Q: The target is the copper resistance protein NlpE from Chitinophaga.

Target sequence: MKLYFAAAALLTMLSCQESANKTAESTEKDSSTAPATAPVAAGPQCFTRISGKDTSYLQFETTNEAISGQLEYRLFEKDKNQGTITGTIANNILEAQYSFMSEGVTSVRPVVFKLENNQAFEAIPSSINDQGIPVFEKDAAKLKFEETPFVKGDCK

Starting minibinder sequence: SEEEEIAELIEQIAANPTAKLFNRLFQLLKDSPANRRFFRRQLKERGLEEEIRKADRKVYPGLFRRFFQ

This is the structural model for those sequences.
């Protein structure tokens, strides 16, 4: 018998107690489903769209169904529109409020994405209201999406 | 006709962009490839593509981006 079998109590005790405490919902993780989740997505998920000379960047983290992150649109590599997103994700539909500054003025508008196969497709609004704010179809099955996706990749 | 309306909206938006004008143009273009082709031709003929792009960036960053291509 090797000493490390006998020392298993020390190693398991050290790692189990504090790691289990931080991943401590071990009973909850064990009680729900045990998906074969690698320690992937501990940090944010990041996506980039390139269309002609325009580049866009989407980054978000998810806690339960809440999301927070950032969204950036670059036009001709000159000025960019950038800001934060907060919202929810359910059934692969991300719905968020995008808060950004343009020409010294802070604006808020809704954005909607469909997440599919490491891609994020930005939804096309159904209309624009009198305040210039996009309005999206409430039935997700009726949403229309841009053809060119944001593609998942490494975060910066 | 919708073509006449698109041509009028291009001039109106270039002169004084408003959300109401953009919404009407959006409705004419979003589901009609023929109207989108006409829109692009009119922008080129009038030399107004950049002016409409500037107005679009102020209201919604690149909402009309898909219609310019």
């Amino acid at each position: 018998m090797k000493l490390y079998f006998a020392a298993a109590a020390l190693l398991t005790m050290l790692s189990c107690q504090e790691s289990a405490n931080k991943t401590a919902e071990s009973t909850e993780k064990d009680s729900s489903t045990a998906p074969a989740t690698a320690p992937v997505a501990a940090g944010p998920q990041c996506f980039t769209r390139i269309s002609g000379k325009d580049t866009s960047y989407l980054q978000f983290e998810t806690t339960n169904e809440a999301i927070s992150g950032q969204l950036e649109y670059r036009l001709f590599e000159k000025d960019k529109n950038q800001g934060t997103i907060t919202g929810t994700i359910a059934n692969n539909i991300l719905e968020a409020q995008y808060s950004f500054m343009s020409e010294g003025v802070t604006s808020v508008r809704p954005v909607v994405f469909k997440l599919e196969n490491n891609q994020a497709f930005e939804a096309i609004p159904s209309s624009i209201n009198d305040q210039g704010i996009p309005v999206f179809e409430k039935d997700a099955a009726k949403l229309k999406f841009e053809e060119t996706p944001f593609v998942k990749g490494d975060c910066k | 006709s919708e073509e006449e309306e698109i041509a009028e909206l291009i001039e109106q938006i270039a002169a004084n962009p408003t959300a109401k004008l953009f919404n009407r143009l959006f409705q004419l273009l979003k589901d009609s490839p023929a109207n989108r082709r006409f829109f692009r031709r009119q922008l080129k003929e009038r030399g107004l593509e950049e002016e409409i792009r500037k107005a679009d960036r102020k209201v919604y960053p690149g909402l009309f981006r898909r219609f310019f291509q």

A: The structures are computed rather than measured, so every effect on binding is a prediction.

Q: What does L63->K do to the binder?

A: L63, in helix 5, rests against the target's P125 and I128. The mutant is a far poorer predicted binder, with no reliable pose. Lysine probably brings a charge into a nonpolar patch that cannot compensate for it.

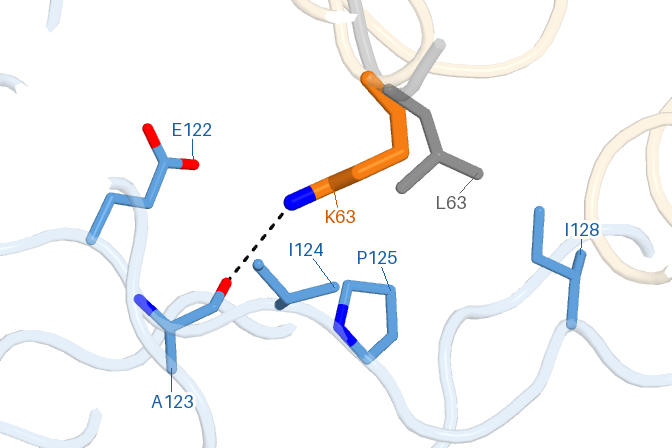
L63->K, with the old side chain gray, the new one orange, and target residues including P125 and I128 blue. The close-ups each come from a single predicted structure, whose polar contacts are dashed; the description keeps to bonds found in a majority of the models.

Q: What about F26->I/R57->Q?

A: F26 in helix 2 covers the target's I124, P125 and I128, while R57 in helix 4 touches its L75. The pair gives a poorer predicted binder that cannot be placed with confidence. Losing the ring may matter, but either substitution could be responsible.

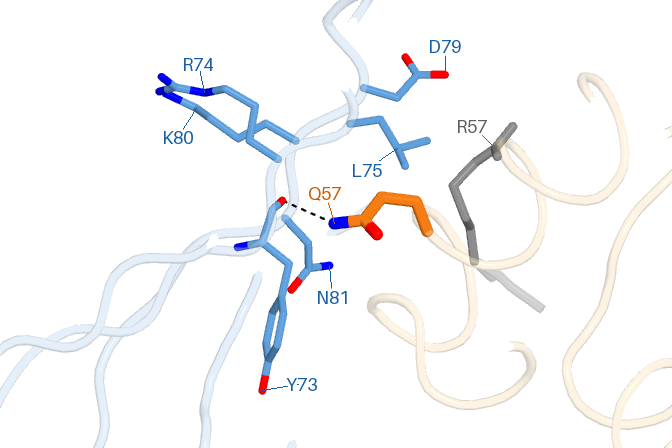
R57->Q near target residues Y73, L75 and N81.

Q: And A19->H?

A: A19, in helix 2, grazes the target from N129 to G132. Predicted binding is about unchanged, so the starting design remains the template. Histidine hydrogen-bonds to the target backbone at D130, Q131 and G132 and packs against the latter two, yet these contacts bring no clear gain.

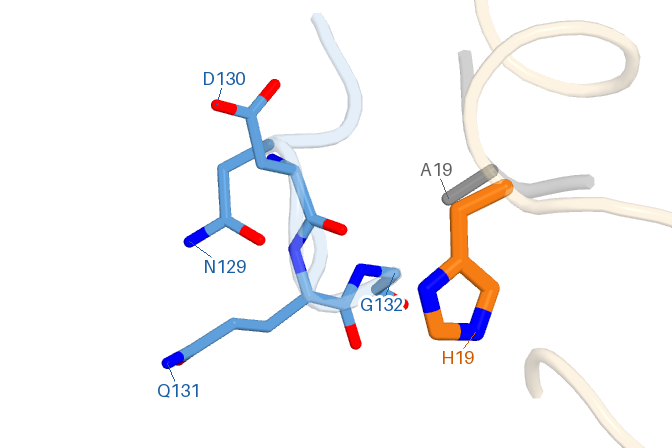
A19->H beside target residues N129 to G132.

Q: How does F26->S fare?

A: This removes the ring lying on the target's I124, P125 and I128. The result is a far poorer predicted binder without a dependable pose. Small, polar serine presumably leaves that hydrophobic surface uncovered.

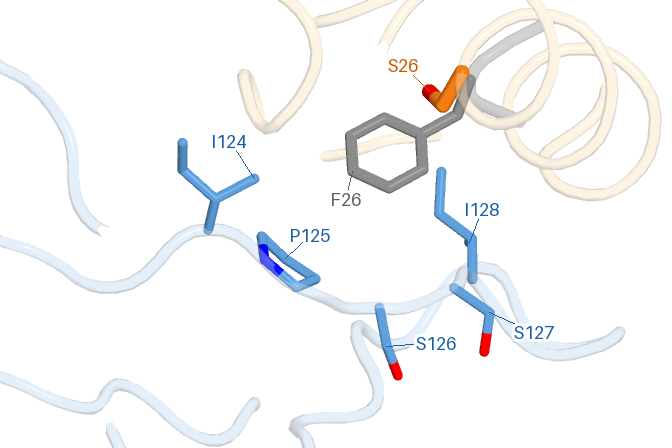
F26->S laid onto the earlier pose, with target residues I124 to I128.

Q: What happens with K30->S/P61->W?

A: K30 in helix 2 just reaches the target's S126, and the loop residue P61 sits on its N81 and F100. This is a poorer predicted binder, and its placement is uncertain. Tryptophan may be too bulky here, though its effect is not isolated.

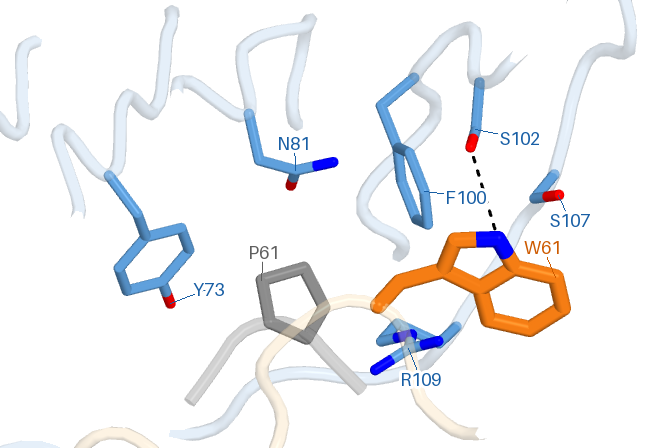
P61->W among target residues including N81, F100 and R109.

Q: And N23->F?

A: N23, in helix 2, packs against the target's I128 and hydrogen-bonds to its backbone. Phenylalanine makes a poorer predicted binder. No convincing pose emerges, plausibly because the ring cannot supply that hydrogen bond.

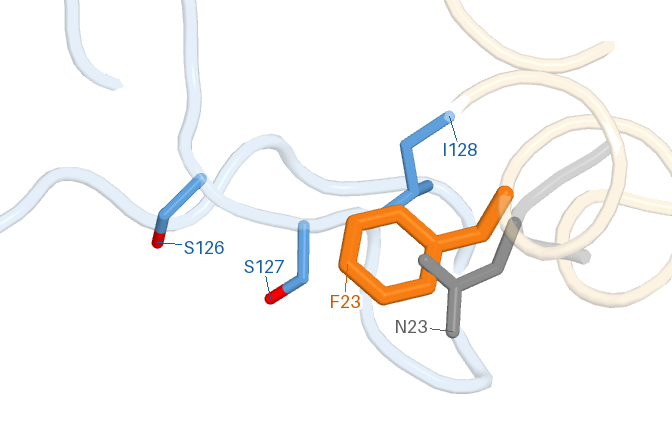
N23->F laid onto the earlier pose, with target residues S126, S127 and I128.

Q: What does P61->Q do?

A: It replaces the proline on the target's N81 and F100, giving a poorer predicted binder with no settled pose. Proline's compact ring may both fit this surface and hold the binder's loop in shape.

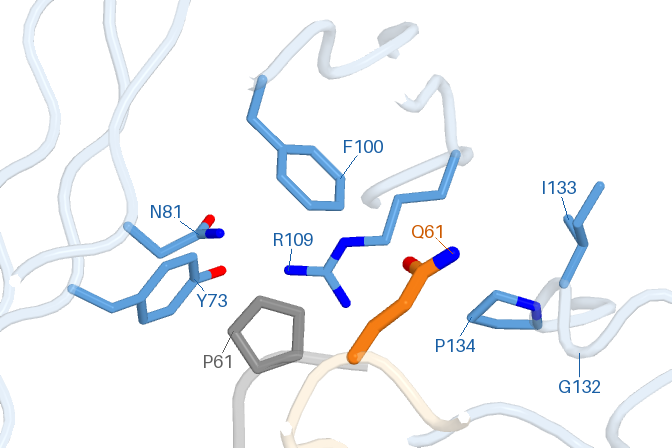
P61->Q laid onto the earlier pose, near target residues N81 and F100.

Q: What about A19->P/F26->Y?

A: A19 skims the target from N129 to G132, and F26 covers its I124, P125 and I128. This mutant is a better predicted binder and becomes the template. P19 nestles against target D130, Q131 and G132, while Y26 contacts P125 and S127 and hydrogen-bonds to the P125 backbone. The binder's D31 loses its salt bridge to target K144. Either proline's closer fit or tyrosine's hydroxyl could explain the gain.

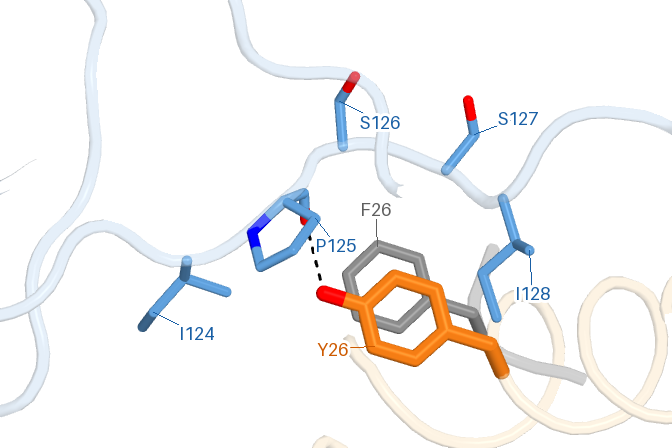
F26->Y beside target residues I124 to I128.

Q: How does Q27->Y/R66->V compare?

A: Q27 in helix 2 hydrogen-bonds to the target's S126 backbone. R66 in helix 5 touches target I124 and forms a salt bridge with E146. A far poorer predicted binder results, with no trustworthy pose. Losing either polar interaction could be the cause.

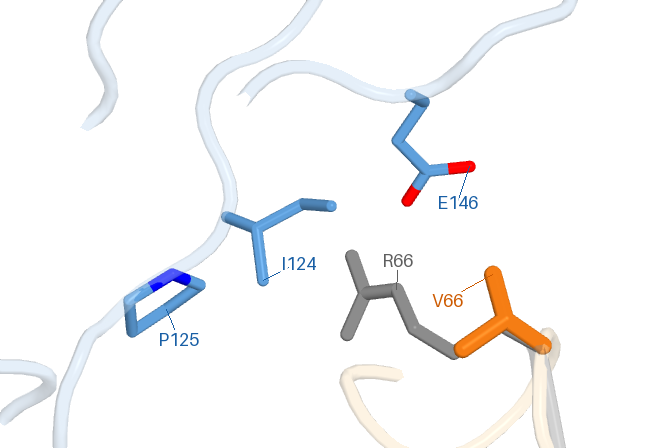
R66->V laid onto the earlier pose, with target residues I124, P125 and E146.

Q: And K20->W/P61->S?

A: K20 in helix 2 brushes the target's D130, while P61 now lies against its Y73, N81, Y98 and F100. The mutant is a poorer predicted binder. W20 finds no lasting contact, and S61 keeps F100 and hydrogen-bonds to target R109. Elsewhere in the binder, D31 regains its salt bridge, F64 meets target I128, and Y60 takes over V59's backbone hydrogen bond to R109. Lost proline packing may outweigh these gains, although W20 could contribute.

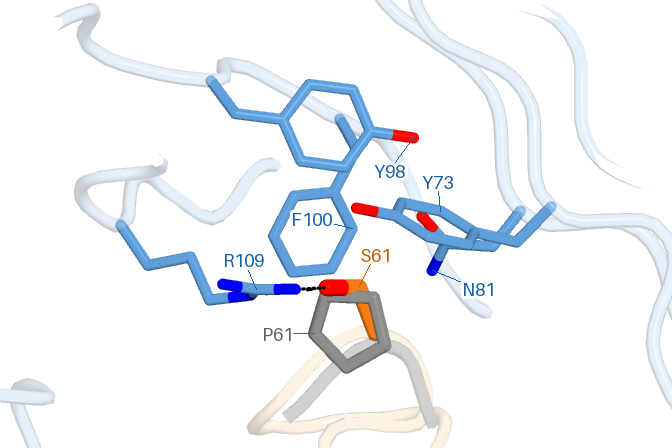
P61->S with target residues Y73, N81, Y98, F100 and R109.

Q: What comes of N23->I/D31->Y?

A: N23 bonds to the target's I128 backbone, and the loop residue D31 only grazes its K144. This is a far poorer predicted binder. It adopts a different pose, with I23 on target G132 and Y31 making no stable contact. Losing asparagine's hydrogen bond may unseat the helix, but the two effects cannot be separated.

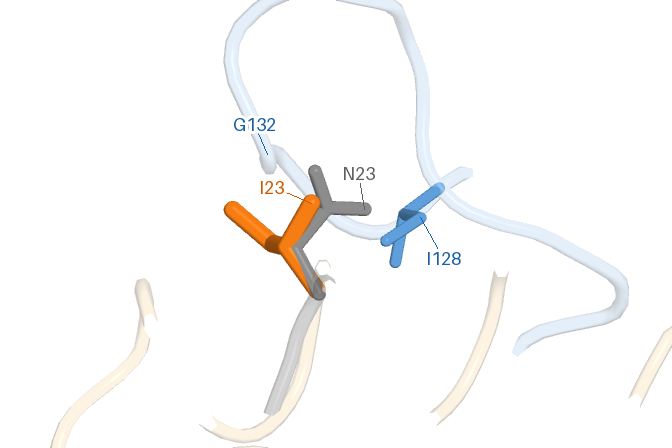
N23->I with the old binder laid onto the new pose, near target residues I128 and G132.

Q: What about Y60->T?

A: Y60 sits in a loop and has no consistent contact with the target. Threonine makes a far better predicted binder, which becomes the template. The pose shifts, and T60 packs against target I128 and G132. The binder's D31 and R57 gain salt bridges to target K144 and E103, respectively, and its L63 meets R109. In exchange, V59 loses its bond to R109, and P61 leaves target N81 and Y98. The smaller side chain probably lets the binder settle into a better fit.

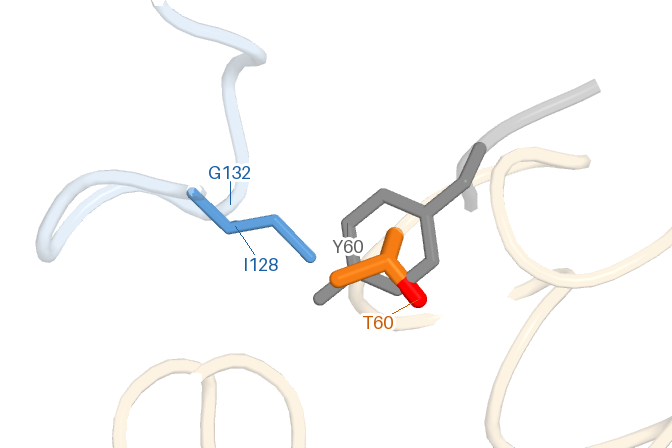
Y60->T beside target residues I128 and G132.

Q: And Y26->D/R66->V?

A: Y26 lies on the target's P125, S127 and I128 and bonds to the P125 backbone, while R66 pairs with its E146. The mutant is a far poorer predicted binder, lacking a reliable pose. Aspartate likely suits the nonpolar patch badly, and valine cannot form the salt bridge.

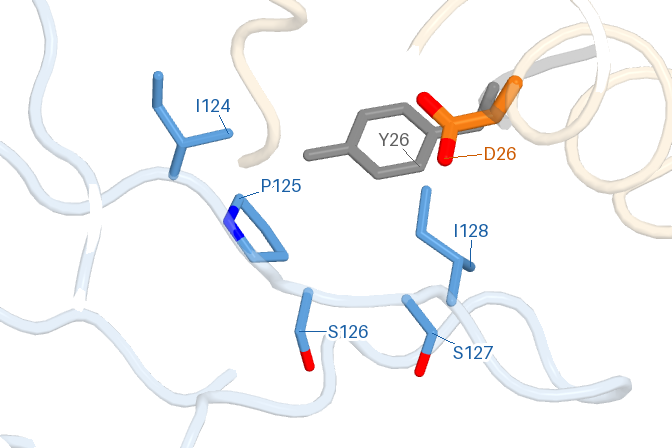
Y26->D beside target residues I124 to I128.

Q: What does Y26->F/R66->M do?

A: Again, Y26 starts on target P125, S127 and I128, and R66 on E146. The outcome is a better predicted binder, carried forward as the template. F26 keeps the packing without the hydrogen bond, and M66 lies against target I124 and E146. The binder's R65 gains salt bridges to E122 and E146, perhaps taking over R66's role. The hydroxyl looks dispensable here, though neither substitution can be credited alone.

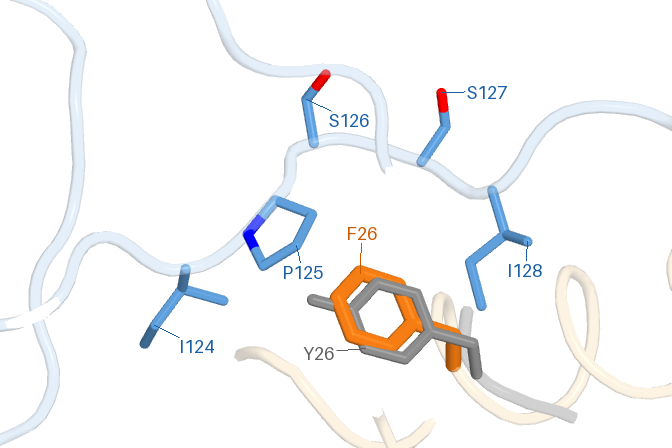
Y26->F beside target residues I124 to I128.

Q: How about Q69->S?

A: Q69, at the binder's C terminus, touches and hydrogen-bonds to the target's S51. The mutant is a comparable predicted binder, and the template keeps glutamine. Serine bonds to target D54 instead, apparently an even trade.

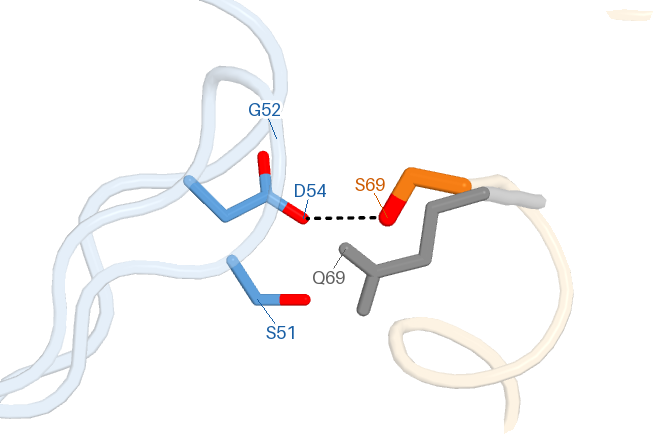
Q69->S with target residues S51, G52 and D54.

Q: And F26->Y/G62->S?

A: F26 covers the target's P125, S127 and I128, and the loop residue G62 scarcely reaches its N81. Together they make a far poorer predicted binder. Y26 keeps the packing and bonds to the P125 backbone, and S62 bonds to N81, but the binder's R65 comes close to the similarly charged target R109. Since tyrosine is tolerated in earlier templates, suspicion falls on the loss of glycine's flexibility, though this is not isolated.

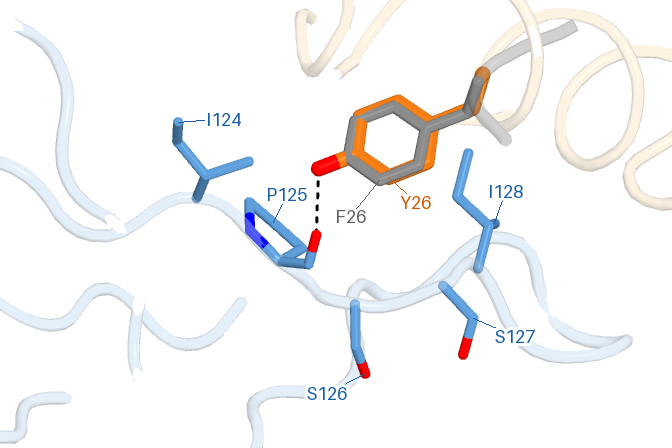
F26->Y with target residues I124 to I128.

Q: What happens with N23->Q?

A: N23 both packs against target I128 and bonds to its backbone. Glutamine gives a far poorer predicted binder. It keeps that bond and adds one to target D130, but the I128 packing goes, and the binder's P19 comes off D130 and G132. The extra methylene may push this part of the helix away.

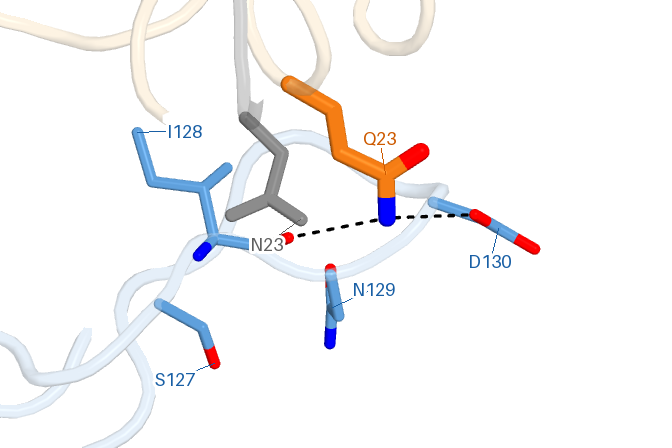
N23->Q beside target residues S127 to D130.

Q: What about K30->R/V59->Y?

A: K30 lightly touches the target's I124, P125 and S126, and V59 in helix 4 skims its Q131 and G132. This is a poorer predicted binder. R30 contacts I124 and bonds to the P125 backbone but approaches target K144, while Y59 stays marginal. Repulsion between the positive charges is a possible cause, though tyrosine may share the blame.

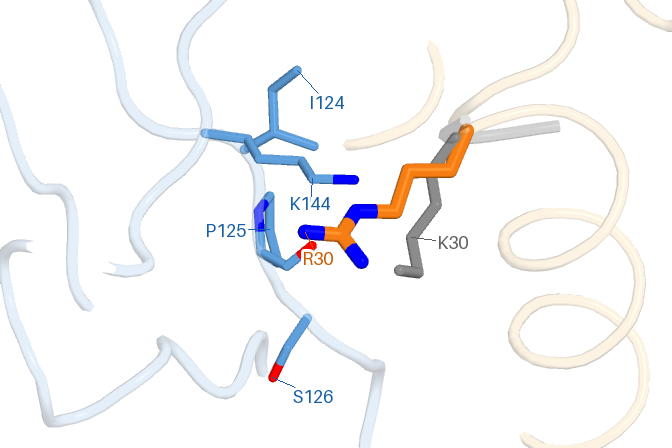
K30->R with target residues I124, P125, S126 and K144.

Q: And R53->K?

A: R53, in helix 4, makes no sustained target contact. Predicted binding is essentially the same, and the template stays. Lysine also finds no steady partner, as might be expected when one exposed positive residue replaces another.

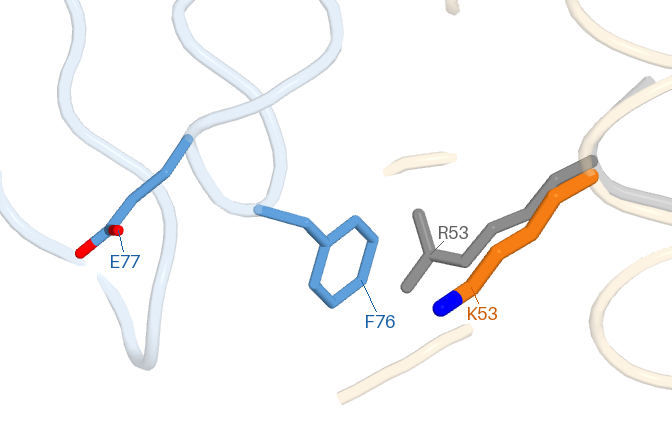
R53->K with target residues F76 and E77.

Q: Which design ranks best overall?

A: The template carrying A19->P/Y60->T/R66->M, with position 26 back at phenylalanine. It is a far better predicted binder than the start, and its interface is modelled with confidence.

Its sequence is: SEEEEIAELIEQIAANPTPKLFNRLFQLLKDSPANRRFFRRQLKERGLEEEIRKADRKVTPGLFRMFFQ

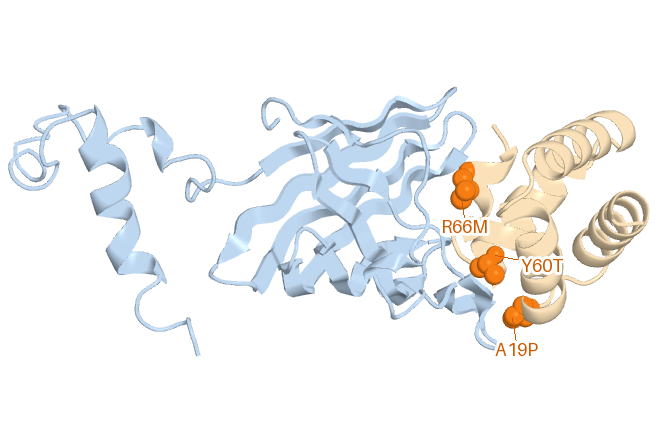
The whole final complex, with the target pale blue, the binder pale orange, and side chains that differ from the start as orange spheres.

Q: What does this target want from a binder?

A: The predictions favor nonpolar cover over the target's I124, P125 and I128, supplied by an aromatic ring at binder position 26 and leucine at 63, alongside F64 and M66. Next to this patch, the binder's N23 and Q27 hydrogen-bond to the target backbone, and asparagine's short reach appears important at 23.

They also favor compact residues: threonine at 60, proline at 61 against target F100 and, less certainly, proline at 19 and glycine at 62. Around these, the binder's D31 pairs with target K144, R57 with E103, and R65 with E122 and E146.

The predictions argue against charged or small polar residues on the hydrophobic patch, larger side chains at 23, a bulky ring at 60, replacing P61 and, possibly, positive charge near the target's K144 or R109. Extra hydrogen bonds do not by themselves make a better predicted binder, especially when they cost packing.